Student: The target is a DnaB-like helicase N-terminal domain-containing protein from Corynebacterium: MVTDINLNIEVTISSSEACLLGAMMHNRDTERLQAIATTLDADDFESPIFAHIFTAMADLLSQSRPCDAATVRSHLEAQGAHEALPADAINSTVVGLLTLGAIDLHVGEYARQVVSTV

The starting minibinder is: SRSAAEEEELRAFQERSSKARSKIINFLRSSGLDDDTIRKELVKFDAEFSRVLDDGASFADLFRALSEFFSDVLQSHDLDFDKFADVLLAAQ

Backbone model:
């Protein structure tokens, strides 16, 4: 069903990738975040949803803009719908990442895990 | 069906989720929800999260449950996403 497109996307969700993005939204060390964004590529992500969100965060960081949850949400909304992340799923997905990141802040460890999965 | 290593990983995740509980309570309180409403939301959260974990759920199931629950809480009570984000960030 068209209304169930997100179910297929949900099956392809990596815990390392979700934890990395959540930790990046909570991290205030811009230099470290920029290093992660230049070391990783969207192709390093198994999850299409998280590859898209990572691209948005990397875009923000390349402009020396913050990649906190509110800024990322606004950036994704301005970009419009994406096959991997429909517009009506942006807010809930970012809420999930933000909440997950509040639990764990070890962004460097998750970046290593994402690279090794590739 | 889960191995000892998988059981330990899930236990650690449960502990981390439990640590976020006080941050969530602070957000709801600072948003003006009364204690009875907060209690009802937390009972729903605990029940849904425990059910998902006990069913041998994948991380995708857990992430979806987490995402949908708090998105629904924000929407149901007309709560500000930006304020939610600020509260969680400030509690670090």
């Amino acid at each position: 069903m068209v209304t169930d497109i997100n179910l297929n996307i949900e099956v392809t969700i990596s815990s390392s990738e979700a934890c990395l993005l959540g930790a990046m939204m909570h991290n205030r060390d811009t230099e470290r975040l920029q290093a992660i964004a230049t070391t990783l590529d969207a192709d390093d992500f198994e999850s299409p949803i998280f590859a898209h969100i990572f691209t948005a965060m990397a875009d923000l960081l390349s402009q020396s803009r913050p990649c906190d949850a509110a800024t990322v949400r606004s950036h994704l909304e301005a970009q419009g719908a994406h096959e991997a992340l429909p517009a009506d799923a942006i807010n809930s997905t970012v809420v999930g990442l933000l909440t997950l990141g509040a639990i764990d802040l070890h962004v460097g460890e998750y970046a290593r895990q994402v690279v090794s999965t590739v | 069906s889960r191995s000892a290593a998988e059981e330990e990983e899930l236990r650690a995740f449960q502990e981390r989720s439990s640590k976020a509980r006080s941050k969530i309570i602070n957000f709801l309180r600072s948003s003006g929800l009364d204690d009875d409403t907060i209690r009802k939301e937390l009972v729903k959260f605990d029940a849904e999260f425990s059910r998902v974990l006990d069913d041998g759920a994948s991380f995708a199931d857990l992430f979806r449950a987490l995402s949908e629950f708090f998105s629904d809480v924000l929407q149901s009570h007309d709560l500000d996403f930006d304020k939610f984000a600020d509260v969680l960030l400030a509690a670090q």

Tutor: Every structure and outcome here comes from computational prediction, not from an assay.

Student: The first mutant has S67->A and L74->Q in binder helix 3. S67 grazes target S92, V95 and G96, and L74 grazes V95. Is it a tighter or looser binder?

Tutor: Far looser in prediction, so the start remains the running best. No reliable complex emerges. A polar glutamine may disturb the packing, but the edits cannot be separated.

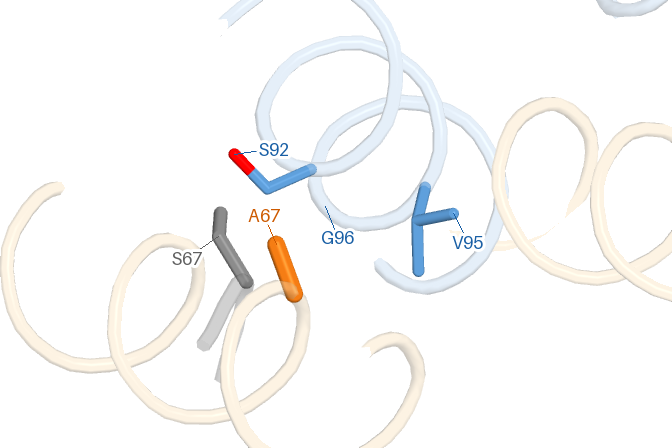
S67->A is overlaid on the earlier pose near target S92, V95 and G96, with the old side chain gray, the new orange and target residues blue. Each close-up shows one of several predicted models, with close polar atoms joined by dashes; a bond that most other predictions lack is treated as absent in the text.

Student: Are K19->T, S71->A and Q92->N better, worse or the same? K19 has no lasting contact, S71 meets target S92, and Q92 hydrogen-bonds to target H26 and touches L105.

Tutor: About the same, as modelled, and they are dropped. A71 still meets target S92, while the shorter N92 only brushes H26, suggesting the hydrogen bond is dispensable.

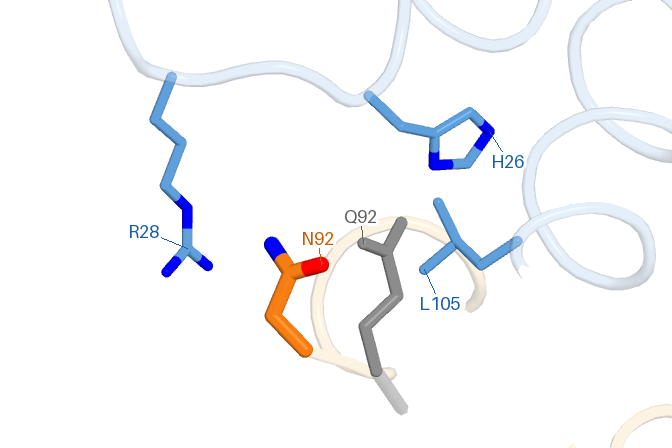
Q92->N is shown with target H26, R28 and L105.

Student: How do A65->V, A85->S and Q92->N look for binding? A65 has no stable partner, A85 in helix 4 rests against target L98, and Q92 holds target H26 and L105.

Tutor: Promising: predicted binding improves, making this the running best. S85 lightly touches target D68, A69, A70 and L98, and N92 skims target L105. Serine may suit that partly polar spot, though no edit is isolated.

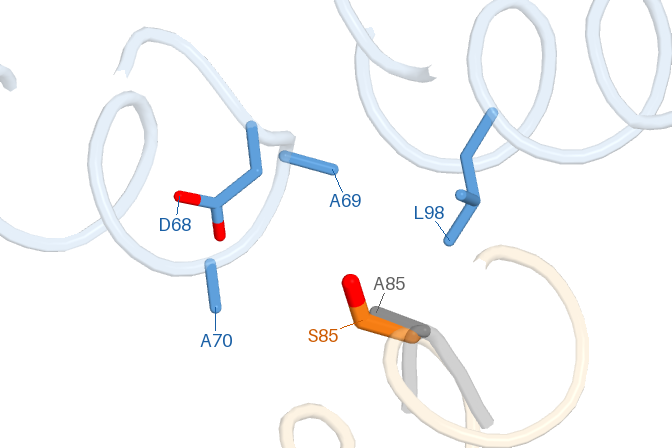
A85->S is shown with target D68, A69, A70 and L98.

Student: Next come K23->F, F63->V and F81->V. K23 hydrogen-bonds to the target's A102 backbone. F63 in helix 3 nestles among target F50, T93, G96, L97 and L100, and F81 in helix 4 among target A69, A70, R73, V95 and L98. Tighter or looser?

Tutor: Much looser by prediction, without a credible pose. Valines probably underfill these two largely nonpolar sites.

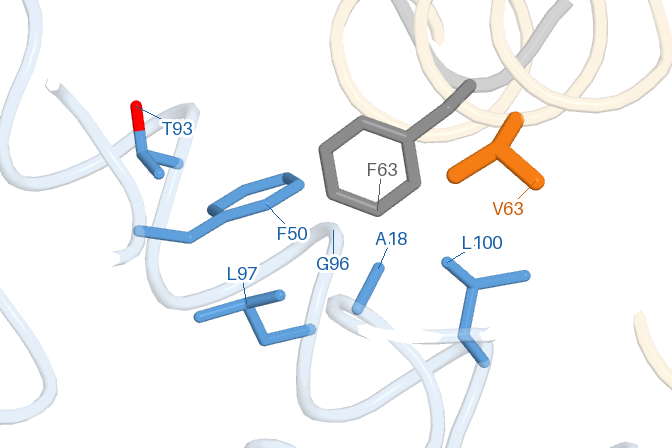
F63->V is shown with target F50, T93, G96, L97 and L100.

Student: Is E6->R with F59->P and F81->L better or worse? E6 has no regular contact, F59 lies against target S14, S15 and A18, and F81 fills the site around target A69.

Tutor: Computed binding is about level, so the running best stays. R6 grazes target E10 and V11, P59 grazes target I13, and L81 keeps target A69, R73 and L98. The binder shifts, and new contacts, including a hydrogen bond from its E9 to the target's S15 backbone, may offset the losses.

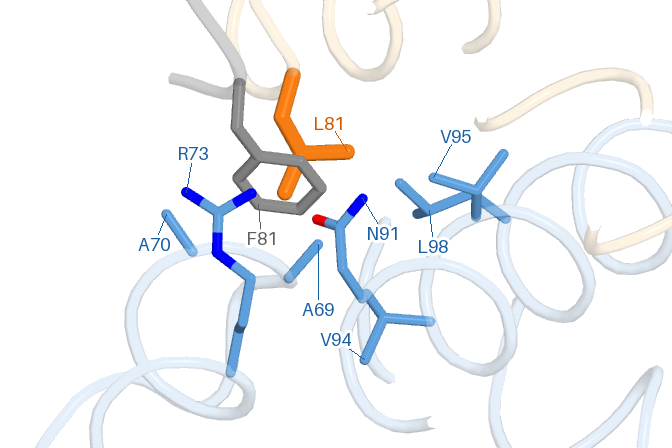
F81->L is shown with target A69, A70, R73, V95 and L98.

Student: How about F63->W, F81->Y and D82->A? Both phenylalanines occupy their nonpolar sites, and D82 just reaches target A70.

Tutor: Very poor: predicted binding deteriorates sharply, with no dependable pose. The bulkier, more polar rings may not fit, so aromatic character alone may be insufficient.

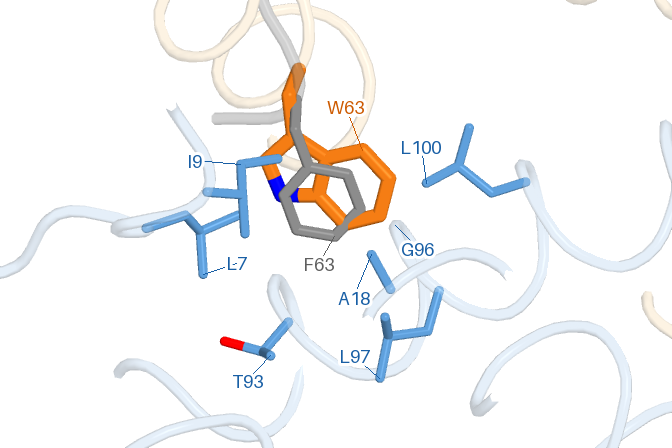
F63->W is shown with target A18, T93, G96, L97 and L100.

Student: Do R16->L, L66->A and F81->I tighten or loosen binding? R16 touches target I103, L66 target T99, and F81 the site that includes target V95.

Tutor: They are expected to loosen it. In a shifted pose, L16 meets target L100 and I103, but A66 loses target T99 and I81 loses V95. Binder D82 also approaches target D68, so thinner packing and charge repulsion could both contribute.

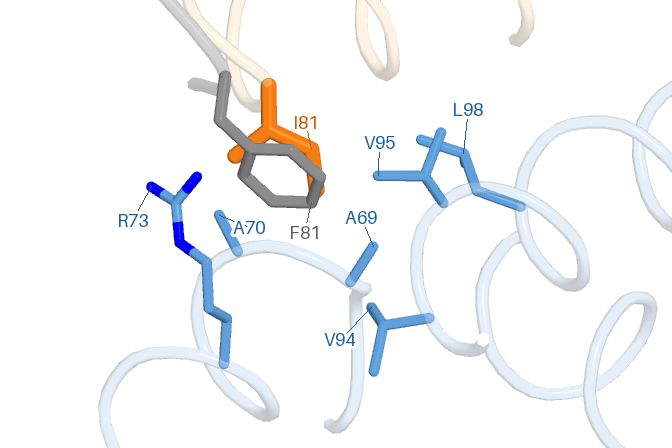
F81->I is shown with target A69, A70, R73, V95 and L98.

Student: Are E9->I, F70->Y and A91->V better, worse or the same? E9 in helix 1 hydrogen-bonds to target S15, F70 brushes target V95, and A91 has no lasting contact.

Tutor: Better in prediction, and all three carry forward. The pose moves, with I9 against target C19, Y70 against target T99, and V91 still unengaged. Added nonpolar packing along helix 1 may help, including binder F13 on target I103.

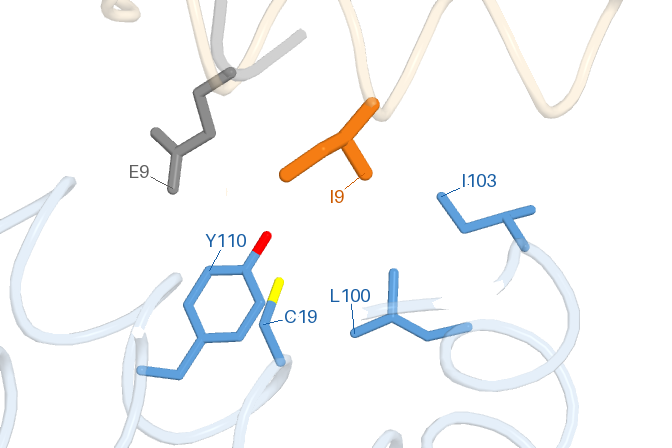
E9->I is shown near target C19, L100, I103 and Y110, with the old binder overlaid on the new pose.

Student: How do F59->M and F63->M look? F59 covers target S15 and A18, and F63 sits by target F50 and L97.

Tutor: Poor, with a large predicted loss and no convincing complex. Flexible methionines may not reproduce the packing of flat, rigid rings.

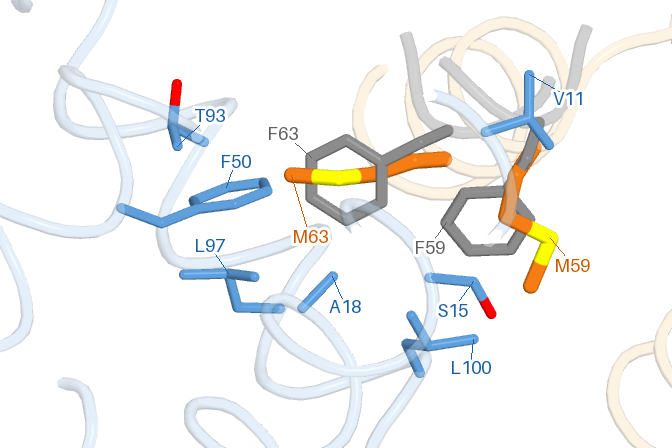
F59->M and F63->M are shown with target S15, A18, F50 and L97.

Student: Is the mutant with I9->F, A90->W and N92->K tighter or looser? I9 contacts target C19, while A90 and N92 graze target R28 and H26, respectively.

Tutor: Far looser, as computed. F9 reaches target C19, L100 and Y110, W90 has no stable partner, and K92 skims target L105. Binder F63 loses target T93 and binder F81 loses target L98, hinting at disturbed anchors, though the contacts hardly explain so large a drop.

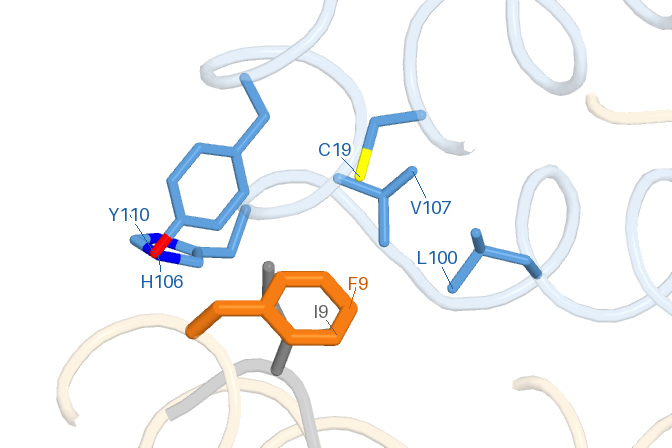
I9->F is shown near target C19, L100 and Y110, with the old binder overlaid on the new pose.

Student: Are Y70->F, F81->L and S85->A better or worse? Y70 meets target T99, F81 spans target A69, A70, R73, V95 and L98, and S85 also touches L98.

Tutor: Worse, the prediction says. F70 and A85 keep those contacts, but L81 loses target V95, and binder D82 again nears target D68. Either could cost something, although leucine at 81 was tolerated alongside different edits.

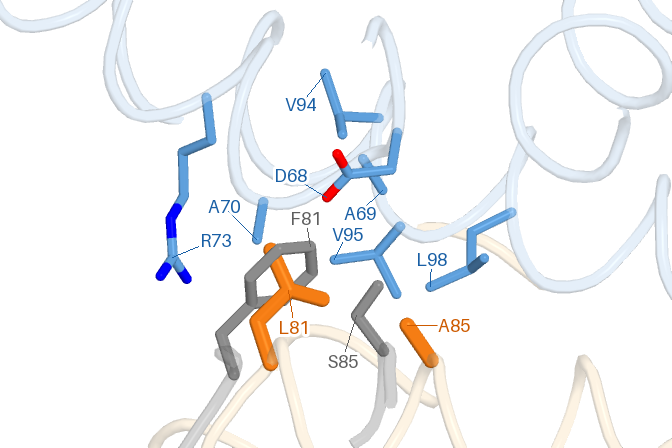
F81->L and S85->A are shown with target D68, A69, R73, V95 and L98.

Student: How do L74->Y and F84->P look? L74 brushes target V95, and F84 leans on target L98.

Tutor: Very poor: modelled binding falls steeply, leaving no trustworthy pose. Proline removes the aromatic ring and may break helix 4, though the tyrosine could share the blame.

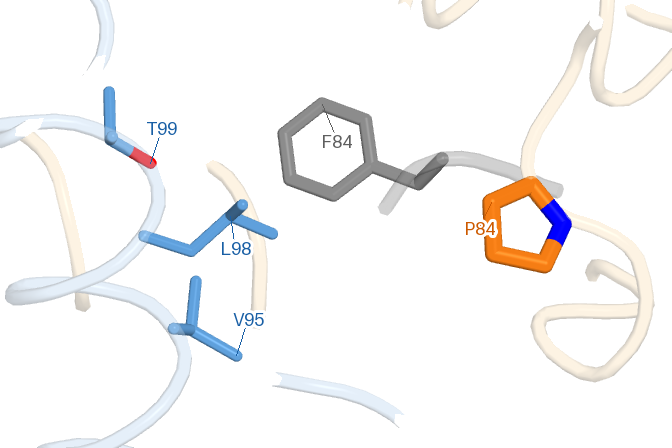
F84->P is overlaid on the earlier pose near target V95, L98 and T99.

Student: Tighter or looser with A20->M and F63->M? A20 lightly touches target A102, and F63 fills the site by target F50.

Tutor: Much looser in prediction, with no settled complex. Both mutants containing M63 fare badly, which points toward the missing ring, but M20 might also crowd the interface.

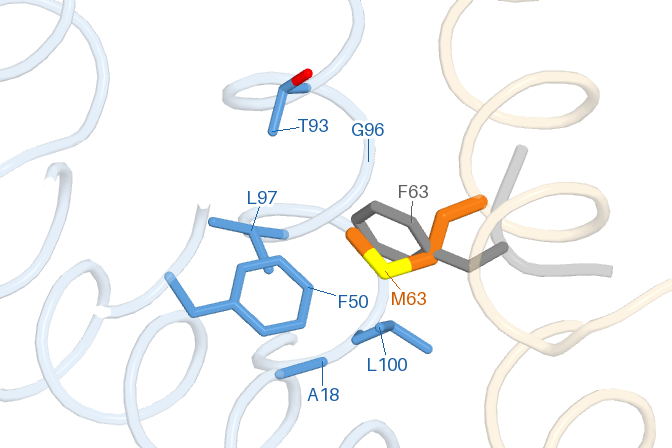
F63->M is shown with target F50, T93, G96, L97 and L100.

Student: Are K19->T, K40->R and Y70->F better, worse or the same? Neither lysine steadily contacts the target, and Y70 rests on target T99.

Tutor: Better, as modelled, giving a new running best. T19 and R40 remain unengaged, and F70 keeps target T99. Binder F59 gains target S14, while binder L66 loses T99. These contacts do not explain the gain.

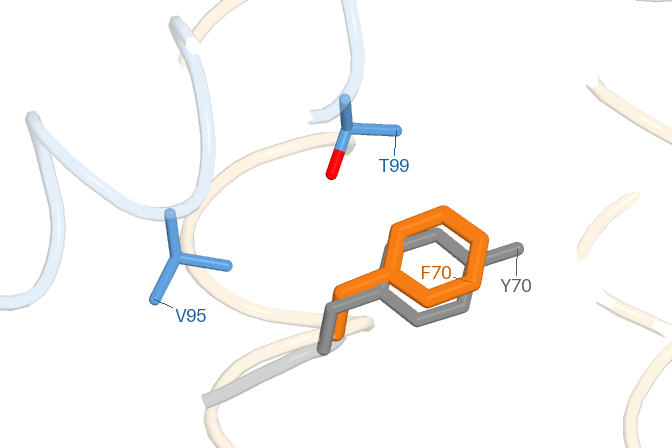
Y70->F is shown with target V95 and T99.

Student: How do K23->L in helix 1 and L62->F in helix 3 look? Neither old residue now has a lasting target contact.

Tutor: Promising: predicted binding improves, and both are kept. L23 settles against target A102 and I103, and F62 grazes target L100 and I103. Binder R16 and T19 also reach I103, and R16 forms a salt bridge with target D104. Fuller burial of this nonpolar patch is a plausible reason.

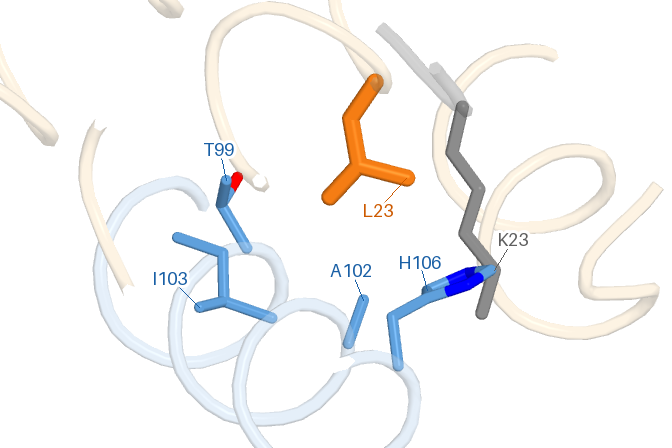
K23->L is shown near target A102 and I103, with the old binder overlaid on the new pose.

Student: Do F59->I and F63->H bind tighter or looser? F59 contacts target S14, S15, A18 and L100, and F63 contacts target F50, G96, L97 and L100.

Tutor: Far looser by prediction, with no reliable pose. Histidine is probably too polar for that site, though the isoleucine may contribute.

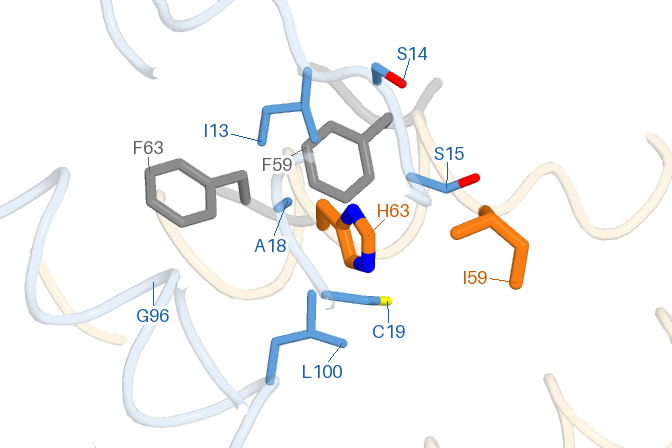
F59->I and F63->H are shown with target S14, S15, A18, G96 and L100.

Student: Which design is best overall?

Tutor: It carries E9->I, K19->T, K23->L, K40->R, L62->F, A65->V, A85->S, A91->V and Q92->N, with position 70 back to phenylalanine. Its modelled interface is confident, and it is predicted to bind far better than the start: SRSAAEEEILRAFQERSSTARSLIINFLRSSGLDDDTIRRELVKFDAEFSRVLDDGASFADFFRVLSEFFSDVLQSHDLDFDKFSDVLLAVN

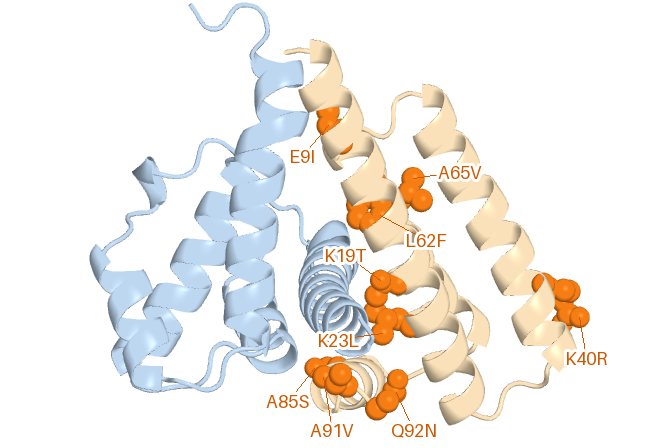
The final complex shows the target in pale blue and the binder in pale orange, with side chains that differ from the start as orange spheres.

Student: What does this target want from a binder?

Tutor: The predictions favor a broad nonpolar face with two phenylalanine anchors: F63 against target F50, G96, L97 and L100, and F81 against target A69, A70, R73, V94, V95 and L98. Every mutant replacing F63 fares far worse, though each includes other edits. None replacing F81 or F59 improves, but one replacing both holds level.

Around the anchors, they favor binder L66 and F70 on target T99, binder F84 and L88 on target L98, binder L23 on target A102 and I103, and a positive R16 beside target D104. They argue against resizing the anchors or making them polar, putting proline in helix 4, and bringing binder D82 close to the like-charged target D68.